# Nanobody variants against a Streptomycetaceae carrier domain-containing protein

The target is a carrier domain-containing protein from Streptomycetaceae, or possibly one domain of it.

Target sequence: MSSTVLPGRAEVVAMLAAFGQRAPESVPDSLGSLELTWLTAEFEQRYGIELDLSDEQFAAVRTVDDAVAVLGAAVLAALPERGTAPEPGGVARS

Starting nanobody, numbered sequentially along the chain: EVQLVESGGGVVQPGGSLRLSCAASGFTISGKALYWYRQAAGIERELIAAIRGSGRSSYVDSVKGRFTISRDNSENTMYLQMNSLRAEDTGLYYCARHTRSLSPPPERIEDFMSWGQGTLVTVSS

All structures and binding outcomes here are computed predictions rather than measurements.

## Round 1: S54L

Problem: The starting design is the first template. Its S54, in CDR2, only grazes target D52. What does leucine do here?

Solution: The predicted effect is negative, so the template stays. The variant has no reliable pose, and serine's faint contact does not explain the loss.

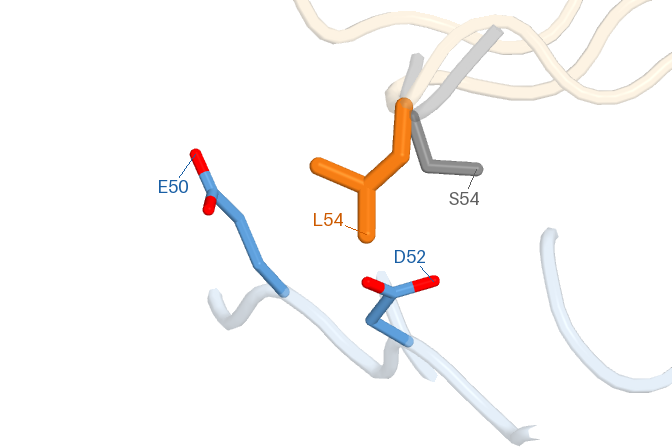
S54L overlaid on the template's pose, with the old side chain gray, the new one orange and target E50 and D52 blue. In every panel, a dashed line is a polar contact in that particular model; the text counts only contacts that most of the models share.

## Round 2: I109Y

Problem: Binder I109, in CDR3, rests against target Q21 and W38. How does tyrosine compare?

Solution: It probably scores below the template, and isoleucine is kept. The model cannot place the variant with confidence; the larger ring may fit poorly beside target W38.

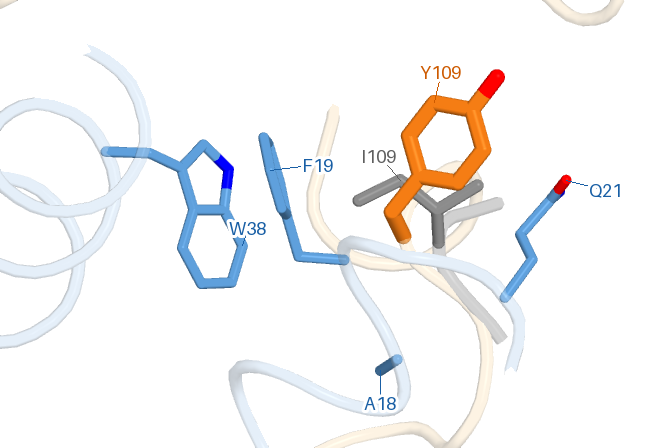
I109Y with target A18, F19, Q21 and W38.

## Round 3: H98R

Problem: Binder H98, in CDR3, lies against target W38, A41, E42 and Q45 and hydrogen-bonds to E42. What happens with arginine?

Solution: The mutation scores below the template and is dropped. No dependable pose emerges. Arginine could in principle pair with target E42, but may be too long for this space.

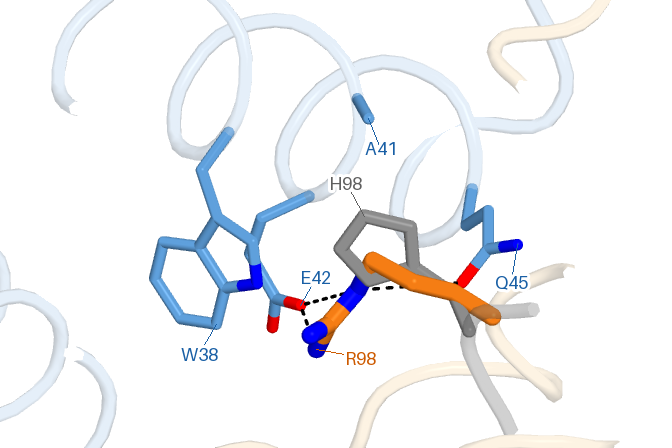
H98R with target W38, A41, E42 and Q45.

## Round 4: S101L

Problem: Binder S101, in CDR3, hydrogen-bonds to target E42 and R46 and touches Q45 and R46. What is the effect of leucine?

Solution: The predicted effect is negative, and serine stays. The binding geometry is uncertain, but a bulkier, nonpolar side chain plausibly sits badly among these charged and polar neighbours.

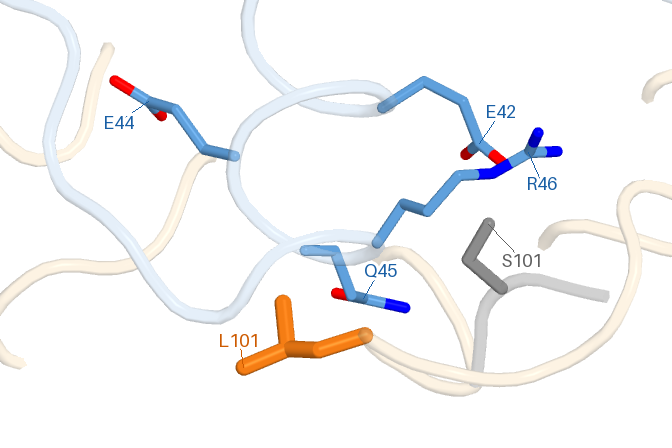
S101L overlaid on the template's pose, with target E42, E44, Q45 and R46.

## Round 5: H98Q

Problem: Binder H98 hydrogen-bonds to target E42 while touching W38, A41 and Q45. How does glutamine fare?

Solution: Glutamine scores below the template and is set aside, with no trustworthy pose. Its amide can form hydrogen bonds, which suggests that histidine's shape matters as well as its polarity.

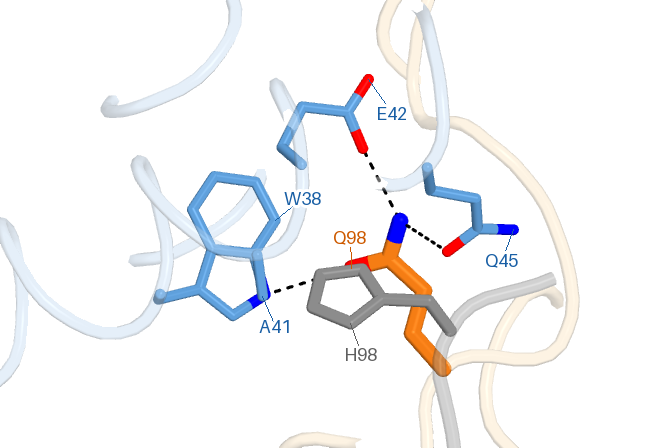
H98Q beside target W38, A41, E42 and Q45.

## Round 6: H98F

Problem: The ring of binder H98 meets target W38, A41, E42 and Q45. What follows from a change to phenylalanine?

Solution: A negative predicted effect leaves the template unchanged. The pose is unresolved. Phenylalanine offers a ring but cannot hydrogen-bond to target E42, so aromatic character alone seems insufficient.

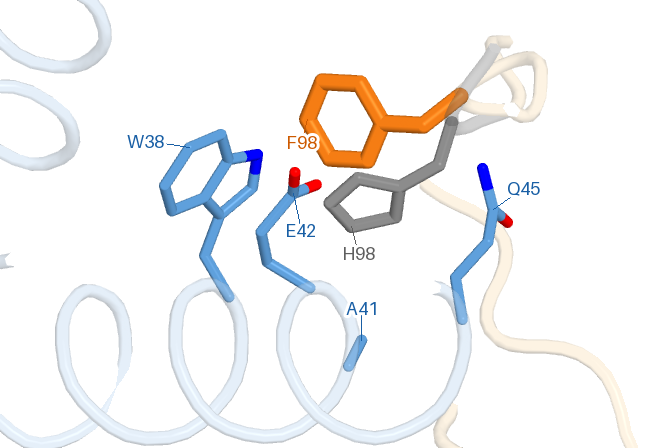
H98F overlaid on the template's pose, with target W38, A41, E42 and Q45.

## Round 7: H98T

Problem: Binder H98 spans the target helix from W38 to Q45. What does threonine do in its place?

Solution: It scores below the template, so histidine remains. No convincing complex is predicted. Short, branched threonine probably cannot both cover this surface and reach target E42.

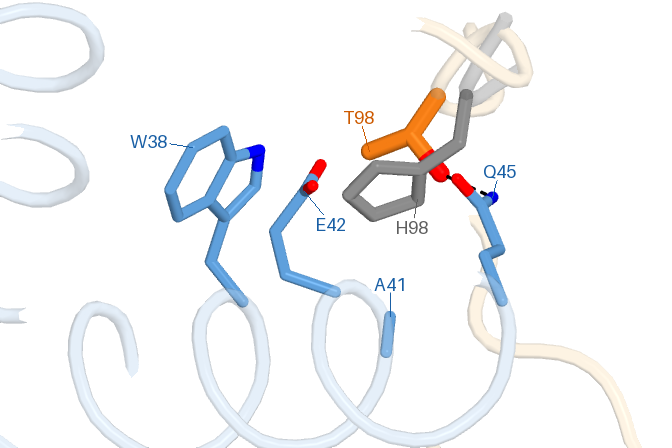
H98T near target W38, A41, E42 and Q45.

## Round 8: Y35A

Problem: Binder Y35, in CDR1, leans on target W38. How does alanine compare?

Solution: The predicted effect is negative, and tyrosine is retained. The variant cannot be placed reliably, perhaps because a methyl group cannot replace the broad contact between aromatic rings.

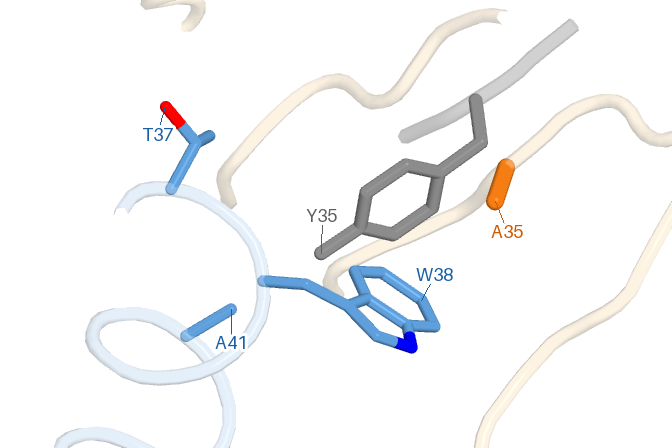
Y35A with target T37, W38 and A41.

## Round 9: P106R

Problem: Binder P106, in CDR3, only brushes target A18. What happens with arginine?

Solution: P106R scores above the template and is carried forward. Binder R106 forms a salt bridge with target E42, and binder I109 gains contact with target A18. The hydrogen bonds from binder S101 to target E42 and R46 disappear, as does the one from binder T99's backbone to target Q45. The new charge pair may outweigh those losses.

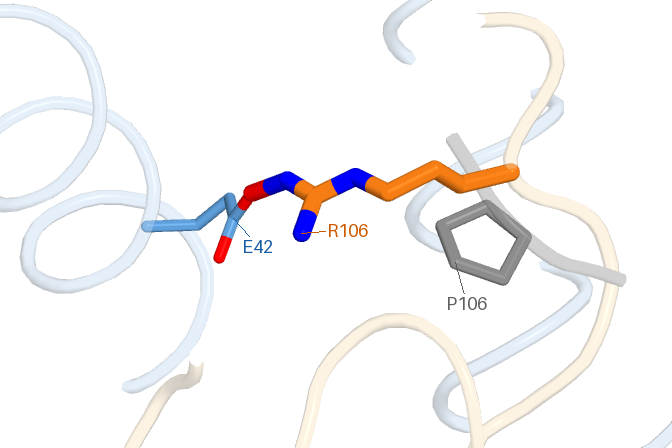
P106R with target E42.

## Round 10: H98N

Problem: In the P106R template, H98 touches target W38, A41, E42 and Q45, hydrogen-bonding to E42 and the backbone of W38. How does asparagine fare?

Solution: The predicted effect is strongly negative, and the mutation is discarded. There is no reliable pose to inspect, but the smaller amide presumably cannot reproduce the ring's packing.

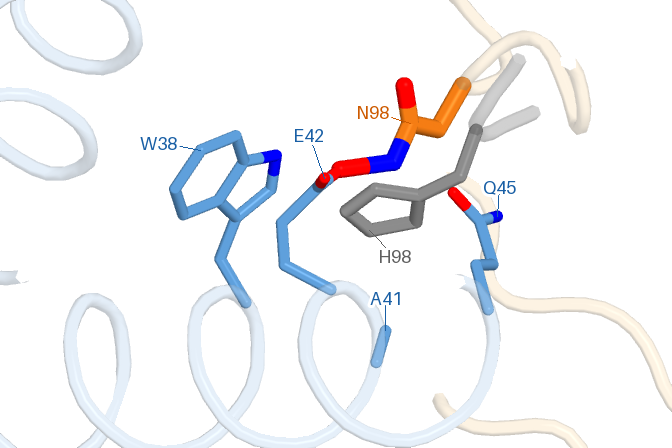
H98N with target W38, A41, E42 and Q45.

## Round 11: F112Y

Problem: Binder F112, in CDR3, nestles among target M15, A18, W38 and E42. What does tyrosine do here?

Solution: The predicted effect is positive, so F112Y joins P106R in the template. The ring keeps the same neighbours. A hydroxyl may suit the polar edge near target E42, but no new hydrogen bond appears, and the contacts leave the gain unexplained.

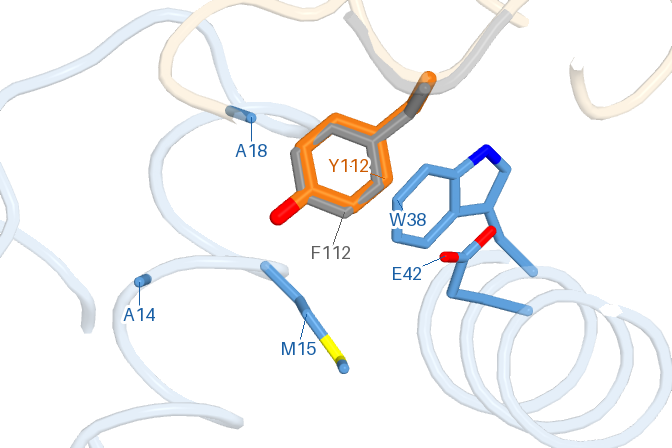
F112Y with target A14, M15, A18, W38 and E42.

## Round 12: Y35A

Problem: In the P106R/F112Y template, Y35 still rests on target W38. What is the effect of alanine in this setting?

Solution: It scores far below the template and is not kept. Again the pose is uncertain. The other binder residues around target W38 apparently cannot make up for the missing ring.

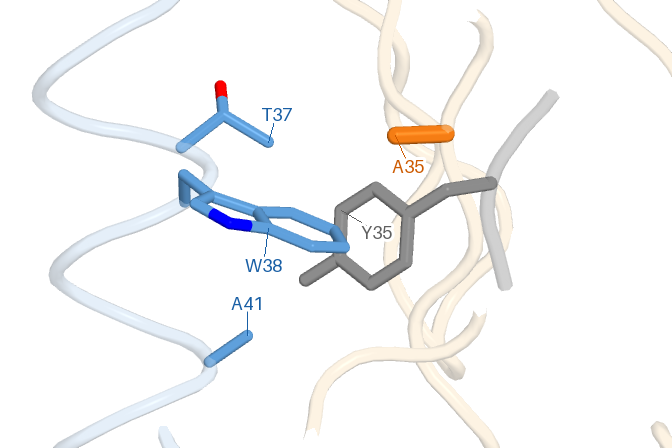
Y35A beside target T37, W38 and A41.

## Round 13: R52L

Problem: Binder R52, in CDR2, touches target T37, hydrogen-bonds to the backbone of target L51 and forms a salt bridge with target D52. How does leucine compare?

Solution: It scores about level with the template, which keeps arginine. The pose shifts, with leucine against target T37, T40 and A41. Binder S54, R56 and S58 gain interactions with target E50, F58 and S33, respectively. Binder H98 loses target A41, while binder R106 loses both its salt bridge to target E42 and its closeness to the like-charged target R46. These changes may roughly cancel.

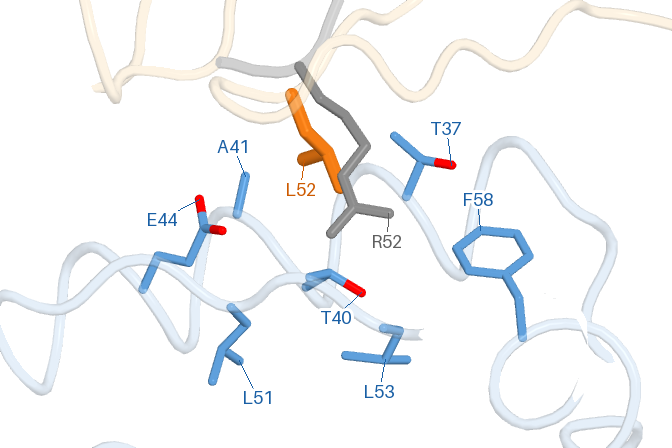
R52L with target T37, T40, A41, E44, L51, L53 and F58.

## Round 14: R100S

Problem: Binder R100, in CDR3, makes only glancing contact with target Q45. What follows from a change to serine?

Solution: The variant scores above the template and replaces it, giving R100S/P106R/F112Y. Serine's contact with target Q45 is just as faint, so the contacts offer no explanation. Removing a long, charged side chain might help the loop settle.

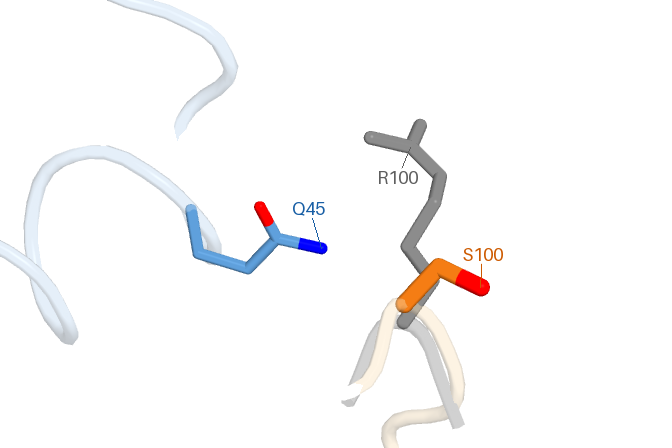
R100S with target Q45.

## Round 15: H98N

Problem: With S100 in the template, binder H98 still contacts target W38, A41, E42 and Q45 and hydrogen-bonds to E42. What does asparagine do now?

Solution: The predicted effect is negative, and histidine stays. Asparagine keeps the hydrogen bond and touches target A41 and Q45, but no longer packs against W38 or E42. Binder E44 and I109 gain contact with target Q21 and F19, respectively. Since the hydrogen bond survives, lost ring packing is the likelier cause.

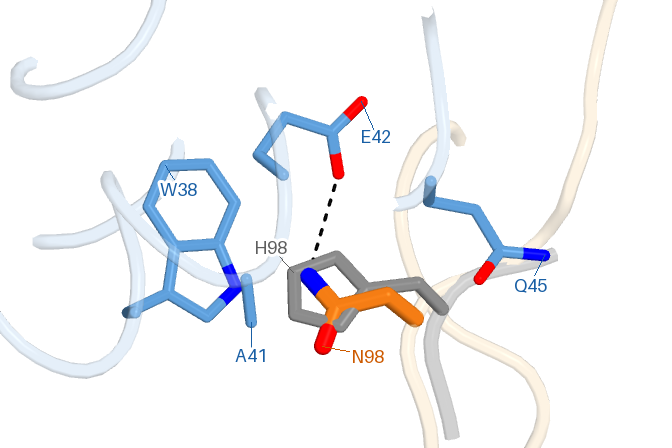
H98N near target W38, A41, E42 and Q45.

## Round 16: R52Y

Problem: In the current template, R52 lies against target T37 and F58. How does tyrosine fare?

Solution: Tyrosine scores far below the template and is dropped. It touches target T37 and T40 and hydrogen-bonds to target E44 and the backbone of L51. These contacts do not account for the fall, though a rigid ring may be harder to accommodate than arginine or leucine.

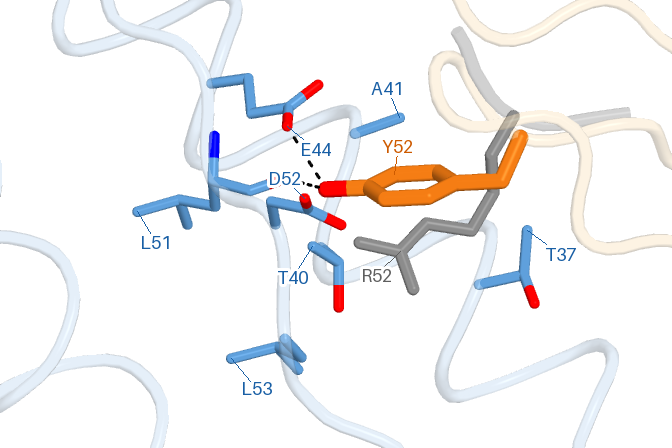
R52Y with target T37, T40, A41, E44, L51, D52 and L53.

## Round 17: Y35K

Problem: Binder Y35 sits against target W38. What happens with lysine?

Solution: A strongly negative predicted effect leaves tyrosine in place. The model finds no dependable pose. As with alanine, losing the aromatic surface is the likely cost, and a flexible, charged chain seems no substitute.

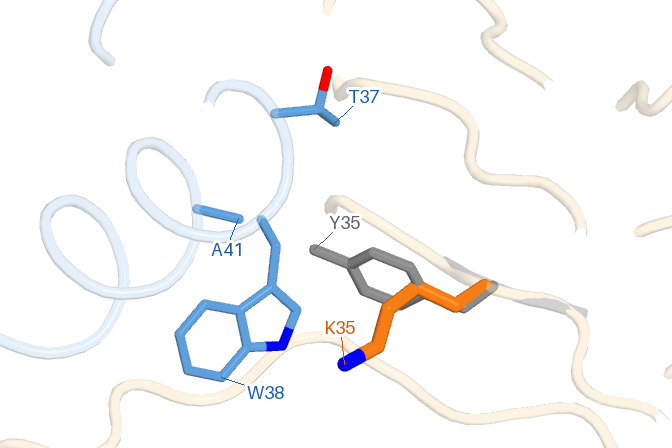
Y35K overlaid on the template's pose, with target T37, W38 and A41.

## Round 18: A50Y

Problem: Binder A50, in CDR2, lightly touches target L34 and T37. What is the effect of tyrosine?

Solution: The variant scores far below the template, so alanine remains. Its pose is unresolved, but the large ring probably crowds the target helix where alanine allows a close approach.

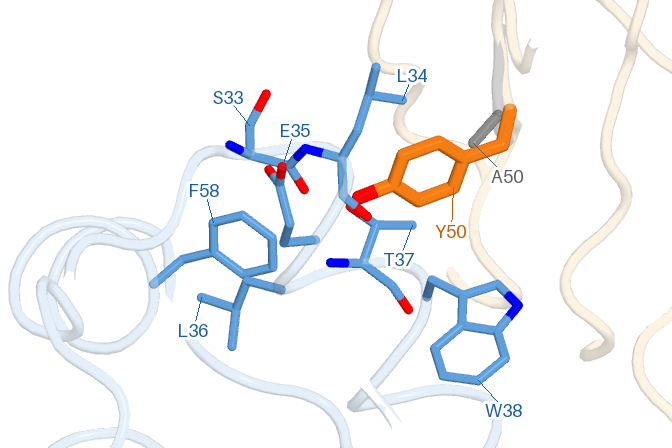
A50Y overlaid on the template's pose, with target S33 through W38 and F58.

## Round 19: R108T

Problem: Binder R108, in CDR3, just skims target A18. How does threonine compare?

Solution: The predicted effect is roughly neutral, and the template is unchanged. Threonine also scarcely reaches target A18, suggesting that this position contributes little to the interface.

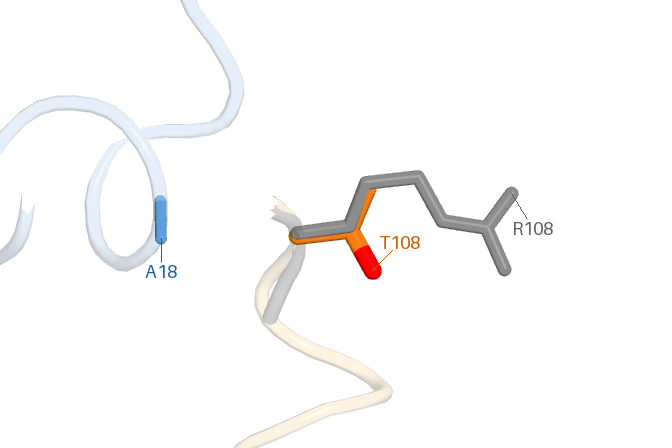
R108T with target A18.

## The resulting design

The best design overall is R100S/P106R/F112Y. It scores far above the start, and its interface is predicted with moderate confidence.

Final sequence: EVQLVESGGGVVQPGGSLRLSCAASGFTISGKALYWYRQAAGIERELIAAIRGSGRSSYVDSVKGRFTISRDNSENTMYLQMNSLRAEDTGLYYCARHTSSLSPPRERIEDYMSWGQGTLVTVSS

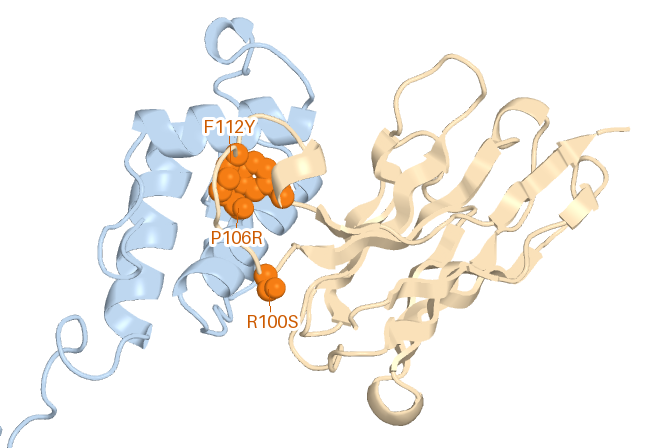
The whole final complex, with the target pale blue, the binder pale orange and the side chains of R100S/P106R/F112Y as orange spheres.

## What this target wants from a binder

The predictions favor a binder that surrounds target W38, here with Y35, H98, I109, Y112 and M113, and supplies polar partners for target E42. At binder position 98 they favor histidine over every replacement tried, probably because it combines a compact ring with a hydrogen bond. They also favor tyrosine at 35 and 112, an arginine at 106 that can pair with target E42, and serine over arginine at 100.

Around this centre, binder L47 covers target F19 and L34, and binder R56 pairs with target D55, although neither position is varied. Binder position 52 accepts arginine or leucine, and 108 accepts arginine or threonine.

The predictions disfavor removing the binder's rings at 35 and 98, placing tyrosine at 50, 52 or probably 109, and replacing the serines at 54 and 101 with leucine. A faint contact does not necessarily mean there is room for bulk, and added hydrogen bonds do not guarantee stronger predicted binding.